Sixteen... Rhodanese-like domain nanobody: substitutions at the interface, question by question

The target is a rhodanese-like domain-containing protein from the Rickettsiales endosymbiont of Stachyamoeba lipophora.

Target sequence: MYKILNRGDFVNNLHAQGDASCERIDNSVLSIEAFSKLQSDSKAILLDVRTQEEWQTIGSPDLSSISRQAVKISWRRSPDMEINPHFLDEIMHILNSKQPTIYVMCRSGARSFQASEFLKHHGFNAINIMDGFEGSTKGQGWKNSNLPWGL

Starting nanobody, numbered sequentially along the chain as shown: QVQLQESGGGLVQAGGSLRLSCAASGTGFSILSMGWYRQAPGKERELVASIPSSGSAVYADSVKGRFTISRDNAKNTVYLQMNSLKPEDTAVYYCAVFVLYLRNSGIIRDYWGQGTQVTVSS

The predicted pose of the binder on its target:
């Protein structure tokens, strides 16, 4: 059903061996790849897991050119940056029993990696955007790749 | 380090019920979610049901209305009540636990049980 990338994972020779006959697959993509996939799959969604403060002050993706809106649900909440205990319920409400591919984005890919792995654990088809909105060592990010965005 | 203790599988006639349990033990982590996956021979492992530490459970369409997942947070234990069992439910059922390690800035890991066989005869 799904595979989880576990760096440094220690398991007591348990169940992971059954599925571990294949290495875990990191299915992360760059922001430019994610936008291309969103254009070609009208059911796919972009999930921005940054904080409300980031959306308001830095900006967010603008998907109006493809007749969509980014879904905005925080993985961690400011100011304490604790994991949002309502994250799953909020996602399920938005999806309304649909099973779309979910491209998950944060600032630089770290929070969105955690969120995408959490969603995969719950059976969703989630894909991390590894360079995020503002970039990382993995890529330039949505904003710096001249993908559509705004305040 | 997380260790998982699964129980409750077995052979049952179609229409019958089974209750699976899975207890997680260890220190240094918090549990973000627990769940059950199953794998029939020749098929890929699929979600059956999962439940976050707070919030609503998720169910596969094939088991909605027949299976109920629940958890006891004090015991770090998840249960799967399987009612109205069908031969198609025959599989090895795996407990899965998604954890956040409290040190190292919150490293996330998943752990899987050894699996328990459920066989539903017609």
């Amino acid at each position: 059903m799904y595979k989880i990338l576990n760096r440094g994972d220690f398991v007591n020779n348990l169940h992971a061996q059954g599925d571990a006959s294949c290495e875990r697959i990191d299915n992360s993509v760059l922001s430019i790849e994610a936008f291309s996939k969103l254009q070609s799959d009208s059911k796919a969604i972009l999930l921005d897991v940054r904080t409300q403060e980031e959306w308001q002050t830095i900006g967010s993706p603008d998907l109006s050119s493809i007749s969509r809106q980014a879904v905005k649900i925080s993985w961690r909440r400011s100011p304490d940056m604790e994991i949002n205990p309502h994250f799953l319920d909020e996602i399920m409400h938005i999806l309304n029993s649909k099973q779309p591919t979910i491209y998950v984005m944060c600032r630089s890919g770290a929070r969105s990696f955690q969120a995408s792995e959490f969603l995969k654990h719950h059976g969703f088809n989630a894909i991390n955007i590894m360079d995020g909105f503002e970039g990382s060592t993995k890529g330039q990010g949505w904003k710096n790749s001249n993908l559509p965005w705004g305040l | 380090q997380v260790q998982l203790q699964e129980s409750g599988g077995g052979l049952v006639q179609a229409g019958g019920s089974l209750r699976l349990s899975c207890a997680a033990s260890g220190t240094g982590f918090s549990i973000l979610s627990m769940g059950w996956y199953r794998q029939a021979p020749g098929k890929e492992r699929e979600l059956v049901a999962s439940i976050p530490s707070s919030g609503s459970a998720v169910y596969a369409d094939s088991v909605k209305g027949r299976f109920t997942i629940s958890r006891d947070n004090a015991k770090n234990t998840v249960y799967l009540q399987m009612n109205s069992l069908k031969p198609e439910d025959t599989a090895v059922y795996y407990c899965a636990v998604f954890v956040l390690y409290l040190r190292n800035s919150g490293i996330i890991r998943d752990y899987w049980g050894q699996g328990t066989q459920v066989t539903v005869s017609s």

Every structure, contact and outcome described here comes from a computational model, not from a laboratory measurement.

1. Q: Explain what G55A, in CDR2, does to the binding of the binder.
A: It is predicted to impair binding severely, so the starting design remains the incumbent. In the starting model, G55 only grazes the target's D89, a helix residue. With A55 the model no longer settles on a trustworthy placement of the nanobody, so there are no new contacts to compare. Glycine has no side chain, and alanine adds a methyl group; a likely reading is that this tight stretch of CDR2 has little room for even that.

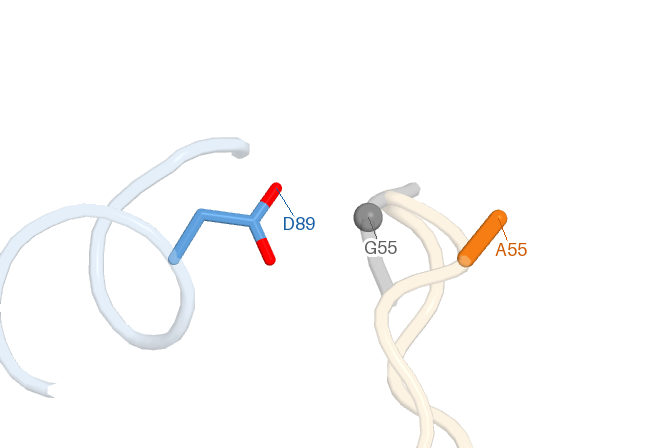
Close-up of G55A beside the target's D89, with the old side chain in gray, the new one in orange and the target in blue. Here and below, any dashes link polar atoms that lie close in one sampled model; the discussion ignores those that don't recur across predictions.

2. Q: Does I51L, also in CDR2, weaken the interaction between the binder and the target?
A: Yes, the model expects a much weaker interaction, and the incumbent is unchanged. I51 has only a slight contact with the target's H122, and the L51 design has no reliable predicted placement. Isoleucine and leucine are equally greasy and the same size, differing only in where the side chain branches. So small a contact doesn't explain so large a loss.

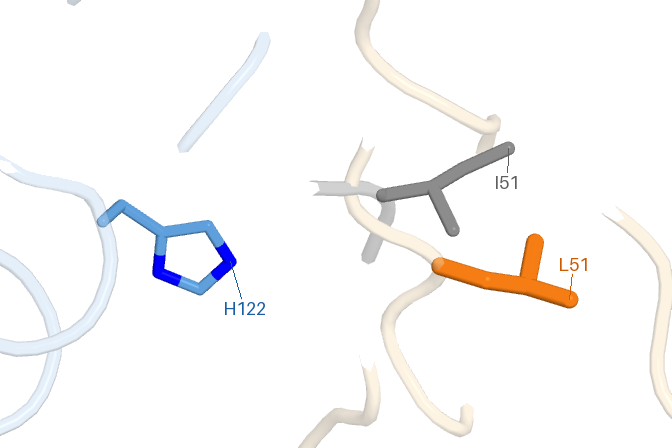
Close-up of I51L near the target's H122.

3. Q: Can you tell me whether A96T, in CDR3, improves or worsens binding to the target?
A: It improves it, by a large predicted margin, and A96T is carried forward in the new incumbent. A96 merely brushes the target's H121, whereas T96 forms a hydrogen bond to it. The binder shifts a little, and L32 in CDR1 gives up its packing against the target's I83. The probable gain is polarity: threonine has a hydroxyl that can pair with a histidine, and alanine has nothing comparable.

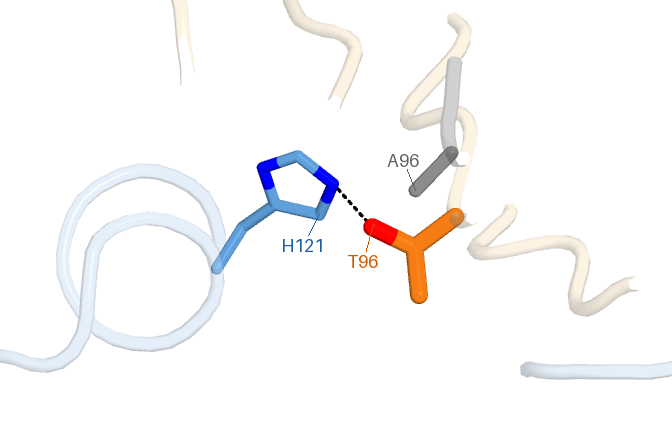
Close-up of A96T at the target's H121.

4. Q: Is D110T, near the end of CDR3, an upgrade?
A: Yes, a predicted upgrade, and D110T joins A96T in the incumbent. The result is not obvious from the residue itself, because D110 makes a salt bridge with the target's R24, while T110 has only a faint contact with H121. As the binder shifts, however, T96 comes to rest against H121 as well as hydrogen bonding to it. That closer fit may outweigh the lost charge pair, though the contacts alone don't settle the matter.

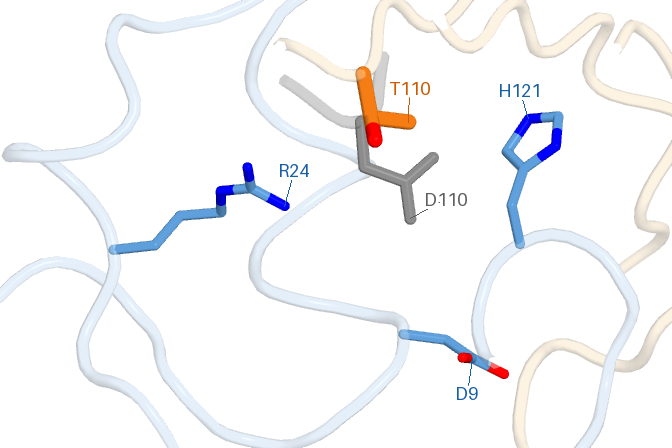
Close-up of D110T with the target's D9, R24 and H121.

5. Q: Explain what T96Q does to the binding of the binder.
A: It is predicted to impair binding badly, and T96 stays. In the incumbent, T96 both hydrogen bonds to the target's H121 and sits against it. Once glutamine takes its place, the model can't place the binder with any confidence. Glutamine is also polar, so polarity alone is evidently not enough; its greater length may be what this spot can't accommodate.

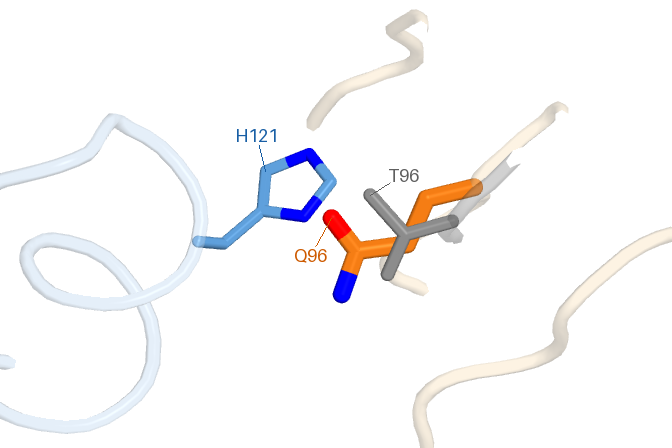
Close-up of T96Q at the target's H121.

6. Q: Does T96I weaken the interaction between the binder and the target?
A: Yes, the predicted loss is again large, and the incumbent keeps T96. Here too the model finds no dependable placement, so the contacts of T96 with the target's H121 have no counterpart. Isoleucine is branched like threonine but has no hydroxyl and can't hydrogen bond through its side chain. That missing polar group is a reasonable suspect.

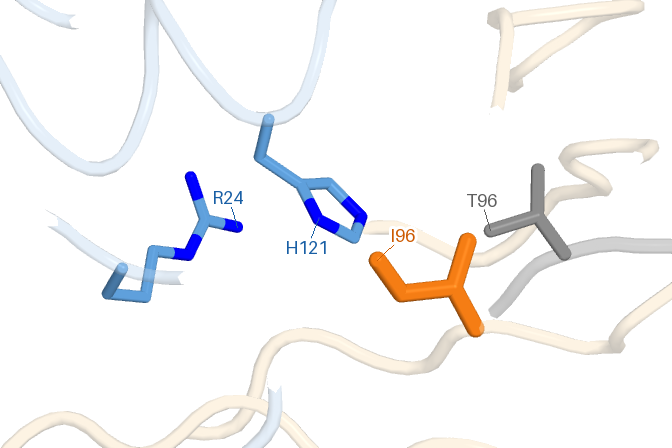
Close-up of T96I with the target's R24 and H121.

7. Q: Can you tell me whether S56Y, in CDR2, improves or worsens binding to the target?
A: It worsens it, according to the prediction, and S56 is retained. S56 holds the target's D89 with two hydrogen bonds, one from its backbone and one from its side chain. Y56 lies against D89 instead, with neither bond, and in the shifted pose V58 loses its packing on H122. The likely cost is trading hydrogen bonds to an acidic residue for contact with a bulky aromatic ring.

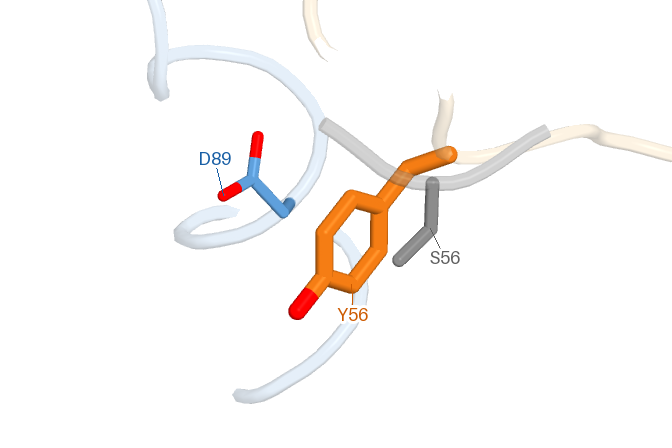
Close-up of S56Y at the target's D89.

8. Q: Is R109L, in CDR3, an upgrade?
A: No, a predicted downgrade, so R109 remains in the incumbent. Neither R109 nor L109 has a lasting contact with the target, although the binder's pose does move. The substitution swaps a positively charged side chain for a greasy one, but the contacts give no explanation for the poorer result.

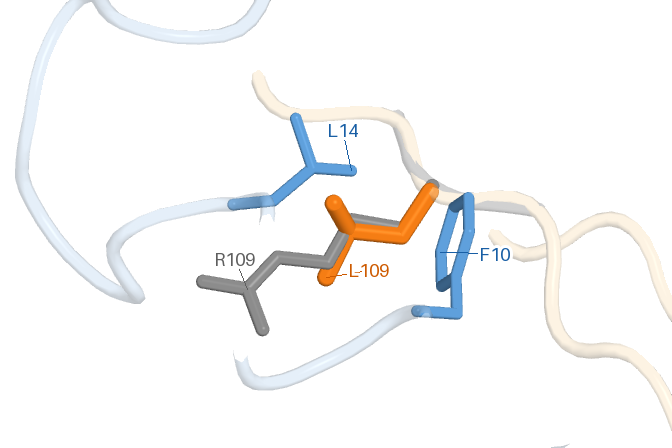
Close-up of R109L, with the old binder laid onto the new pose, and the target's F10 and L14.

9. Q: Explain what P52A/L100I, one substitution in CDR2 and one in CDR3, does to the binding of the binder.
A: Together they are predicted to enhance binding, and both are carried forward with A96T and D110T. P52 packs against the target's L88 and H122; the smaller A52 keeps only L88. At position 100, leucine and isoleucine both rest on I83. Elsewhere, S54 gains a hydrogen bond to D89 and V58 reaches F124, while S56 loses its backbone hydrogen bond to D89. These new contacts may account for the gain, but the two substitutions were not tested apart, so neither can claim it.

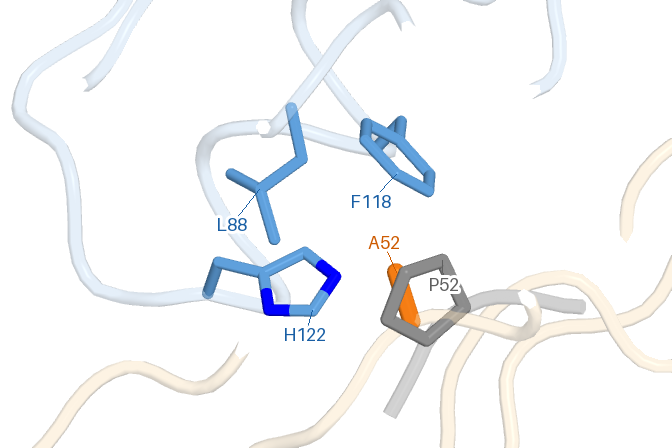
Close-up of P52A with the target's L88, F118 and H122.

10. Q: Does S105G, in CDR3, weaken the interaction between the binder and the target?
A: No, the interaction is predicted to be essentially unaffected, and the incumbent keeps S105. This serine has just a marginal contact with the target's Q114. G105 is equally marginal, touching Q114 and R76 lightly after a small shift in pose. Removing a side chain that does so little would be expected to change little.

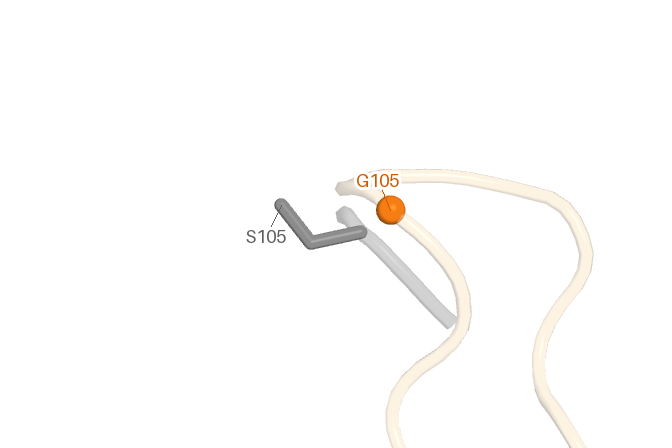
Close-up of S105G, with the old binder laid onto the new pose and no target residue close enough to be drawn.

11. Q: Can you tell me whether V58P/Y111Q, in CDR2 and CDR3, improves or worsens binding to the target?
A: It worsens it, by the model's estimate, and neither substitution is kept. V58 packs against the target's L88, M92 and F124. P58 stays on L88 and M92 but exchanges F124 for H122. Y111 has no stable target contact, and Q111 adds only a glancing one with R7. Losing the greasy contact with F124 may contribute, but the pair can't be untangled.

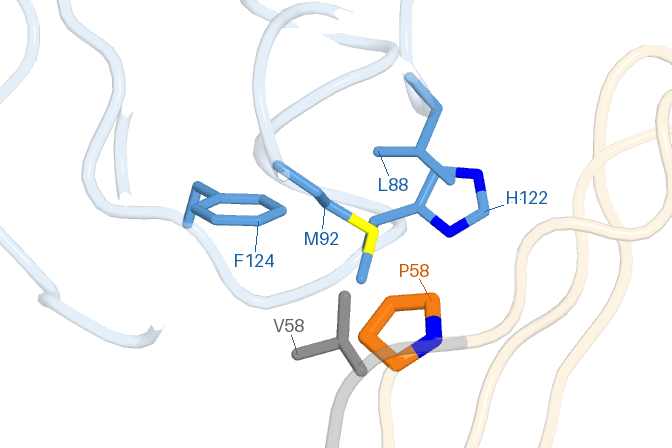
Close-up of V58P with the target's L88, M92, H122 and F124.

12. Q: Is S33T/Y111F, in CDR1 and CDR3, an upgrade?
A: No, a predicted downgrade, and the incumbent stands. S33 rests against the target's F118, H121 and H122 and hydrogen bonds to both histidines. T33 keeps only its contacts with H122. F111 comes lightly near H15. T110 picks up a hydrogen bond to H121, but T96 loses its own, and S105 gains a backbone hydrogen bond to Q114. Threonine's extra methyl group may crowd the place where serine fits, though Y111F could share the blame.

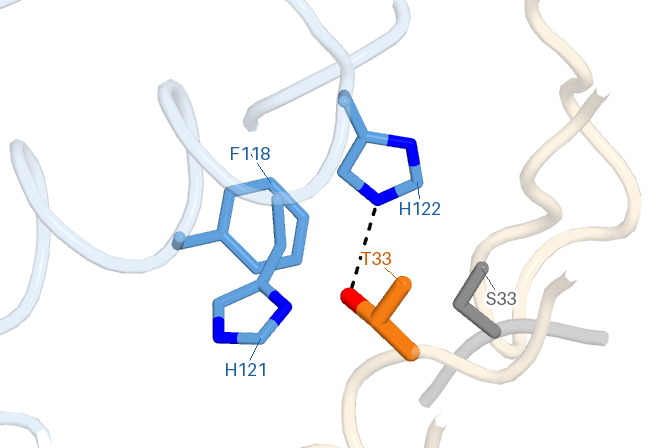
Close-up of S33T with the target's F118, H121 and H122.

13. Q: Explain what S33D/V97Y, in CDR1 and CDR3, does to the binding of the binder.
A: It is predicted to impair binding severely, and both original residues stay. S33 is in close contact with the target's F118, H121 and H122, while V97 just touches H121. With both replaced, the model offers no placement worth trusting. Aspartate brings a negative charge and tyrosine a large ring into a closely packed area, and either might be disruptive; the design doesn't show which.

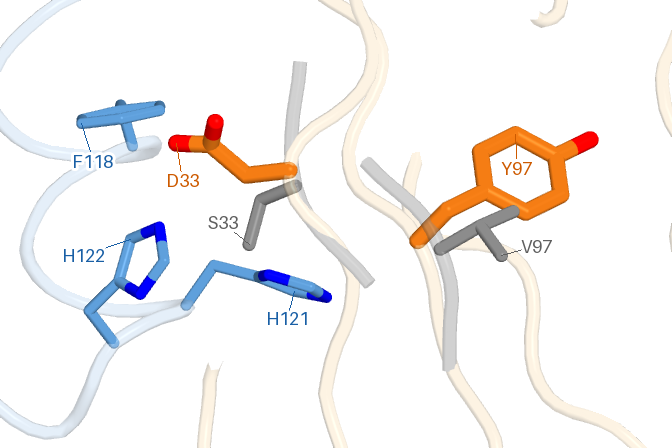
Close-up of S33D/V97Y, laid onto the earlier design's pose, with the target's F118, H121 and H122.

14. Q: Does A52E, in CDR2, weaken the interaction between the binder and the target?
A: No, the model sees practically no difference, and A52 stays in the incumbent. A52 touches only the target's L88. E52 reaches further, packing on H86 and L88 and hydrogen bonding through its side chain to the backbone of L88 and D89. Meanwhile S54 drops its hydrogen bond to D89 for one to the backbone of P85, and S56 packs on D89. The new contacts may simply be offset, perhaps in part because glutamate brings a negative charge close to the acidic D89.

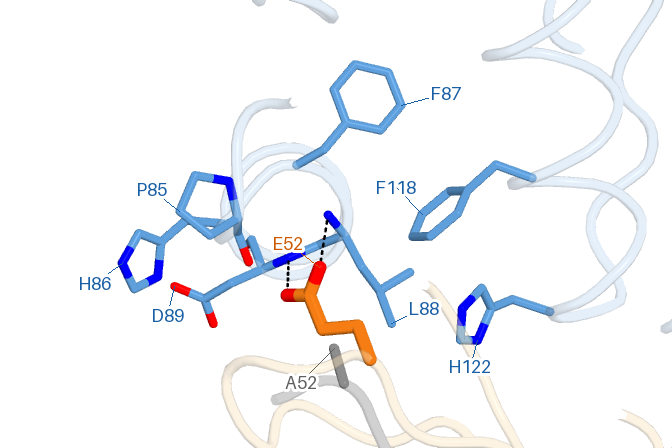
Close-up of A52E with the target's P85, H86, F87, L88, D89, F118 and H122.

15. Q: Can you tell me whether T96I, now made on the incumbent that carries P52A/L100I, improves or worsens binding to the target?
A: It worsens it, the prediction says, and T96 is kept once more. The binder now takes up a different pose, in which I96 has no lasting contact with the target, whereas T96 hydrogen bonds to H121 and packs against it. As in the earlier background, the lost hydroxyl is a plausible cause, since isoleucine can't replace that hydrogen bond.

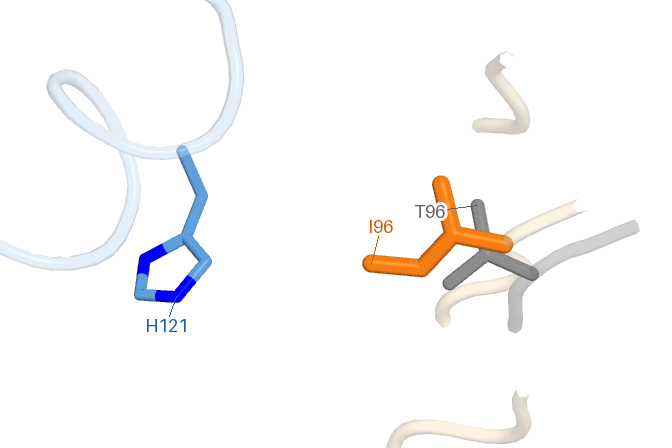
Close-up of T96I at the target's H121.

16. Q: Is S50N/F98L, in CDR2 and CDR3, an upgrade?
A: No, a predicted downgrade, and neither substitution is adopted. S50 hydrogen bonds to the target's H122 and packs on it; N50 turns to H121 instead, bonding to its side chain and backbone. F98 covers E117, F118 and H121, while L98 no longer reaches E117. S33 also loses its hydrogen bond to H121 and its packing on H122, and Y37 loses its bond to the backbone of K120. Leucine is smaller than phenylalanine and not aromatic, which may loosen the fit, but the share of each substitution is unknown.

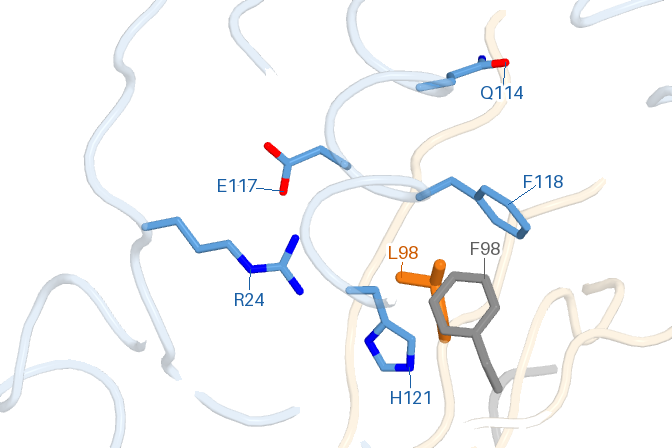
Close-up of F98L with the target's R24, Q114, E117, F118 and H121.

The best design is therefore the incumbent carrying A96T/D110T/P52A/L100I, predicted to bind far better than the starting nanobody: QVQLQESGGGLVQAGGSLRLSCAASGTGFSILSMGWYRQAPGKERELVASIASSGSAVYADSVKGRFTISRDNAKNTVYLQMNSLKPEDTAVYYCTVFVIYLRNSGIIRTYWGQGTQVTVSS

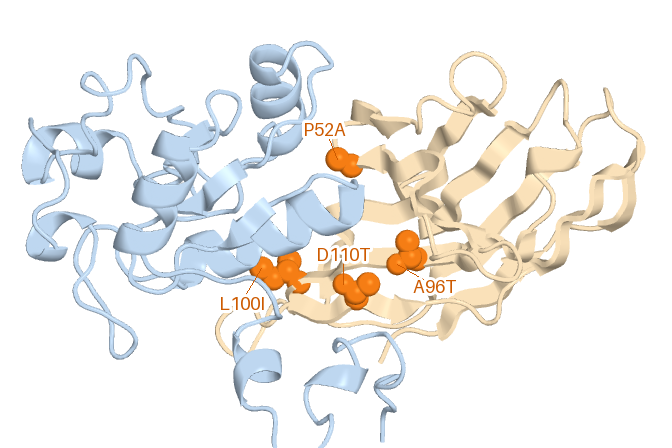
The whole final complex, with the target in pale blue, the binder in pale orange and the side chains that differ from the start as orange spheres.

Q: What does this target want from a binder?
A: The predictions favor small polar side chains facing the target's histidines. T96 is the clearest case: it pairs with H121, and alanine, glutamine and isoleucine all fare worse there. S33 and S50 also hydrogen bond in this region, and the designs that replace them lose ground, though always alongside a second substitution.

Around the histidines, the model relies on greasy and aromatic side chains. F98 covers E117, F118 and H121; L32 and I100 meet I83; V58 lies on L88, M92 and F124; and I108 rests on F113, Q114 and E117. Keeping these is the cautious choice, although F98L and V58P were tested only in pairs.

Near D89, short serines at 54 and 56 suit the model, and tyrosine at 56 does not. Position 52 is more tolerant: alanine and glutamate score alike in the prediction, and alanine arrived with L100I in an improved design. Position 105 accepts serine or glycine equally.

The predictions advise against altering G55 or I51, even conservatively, against bulk or lost polarity at 96, and against leucine at 109. They also suggest that a salt bridge is not always worth keeping: threonine at 110 outperforms the aspartate that pairs with R24.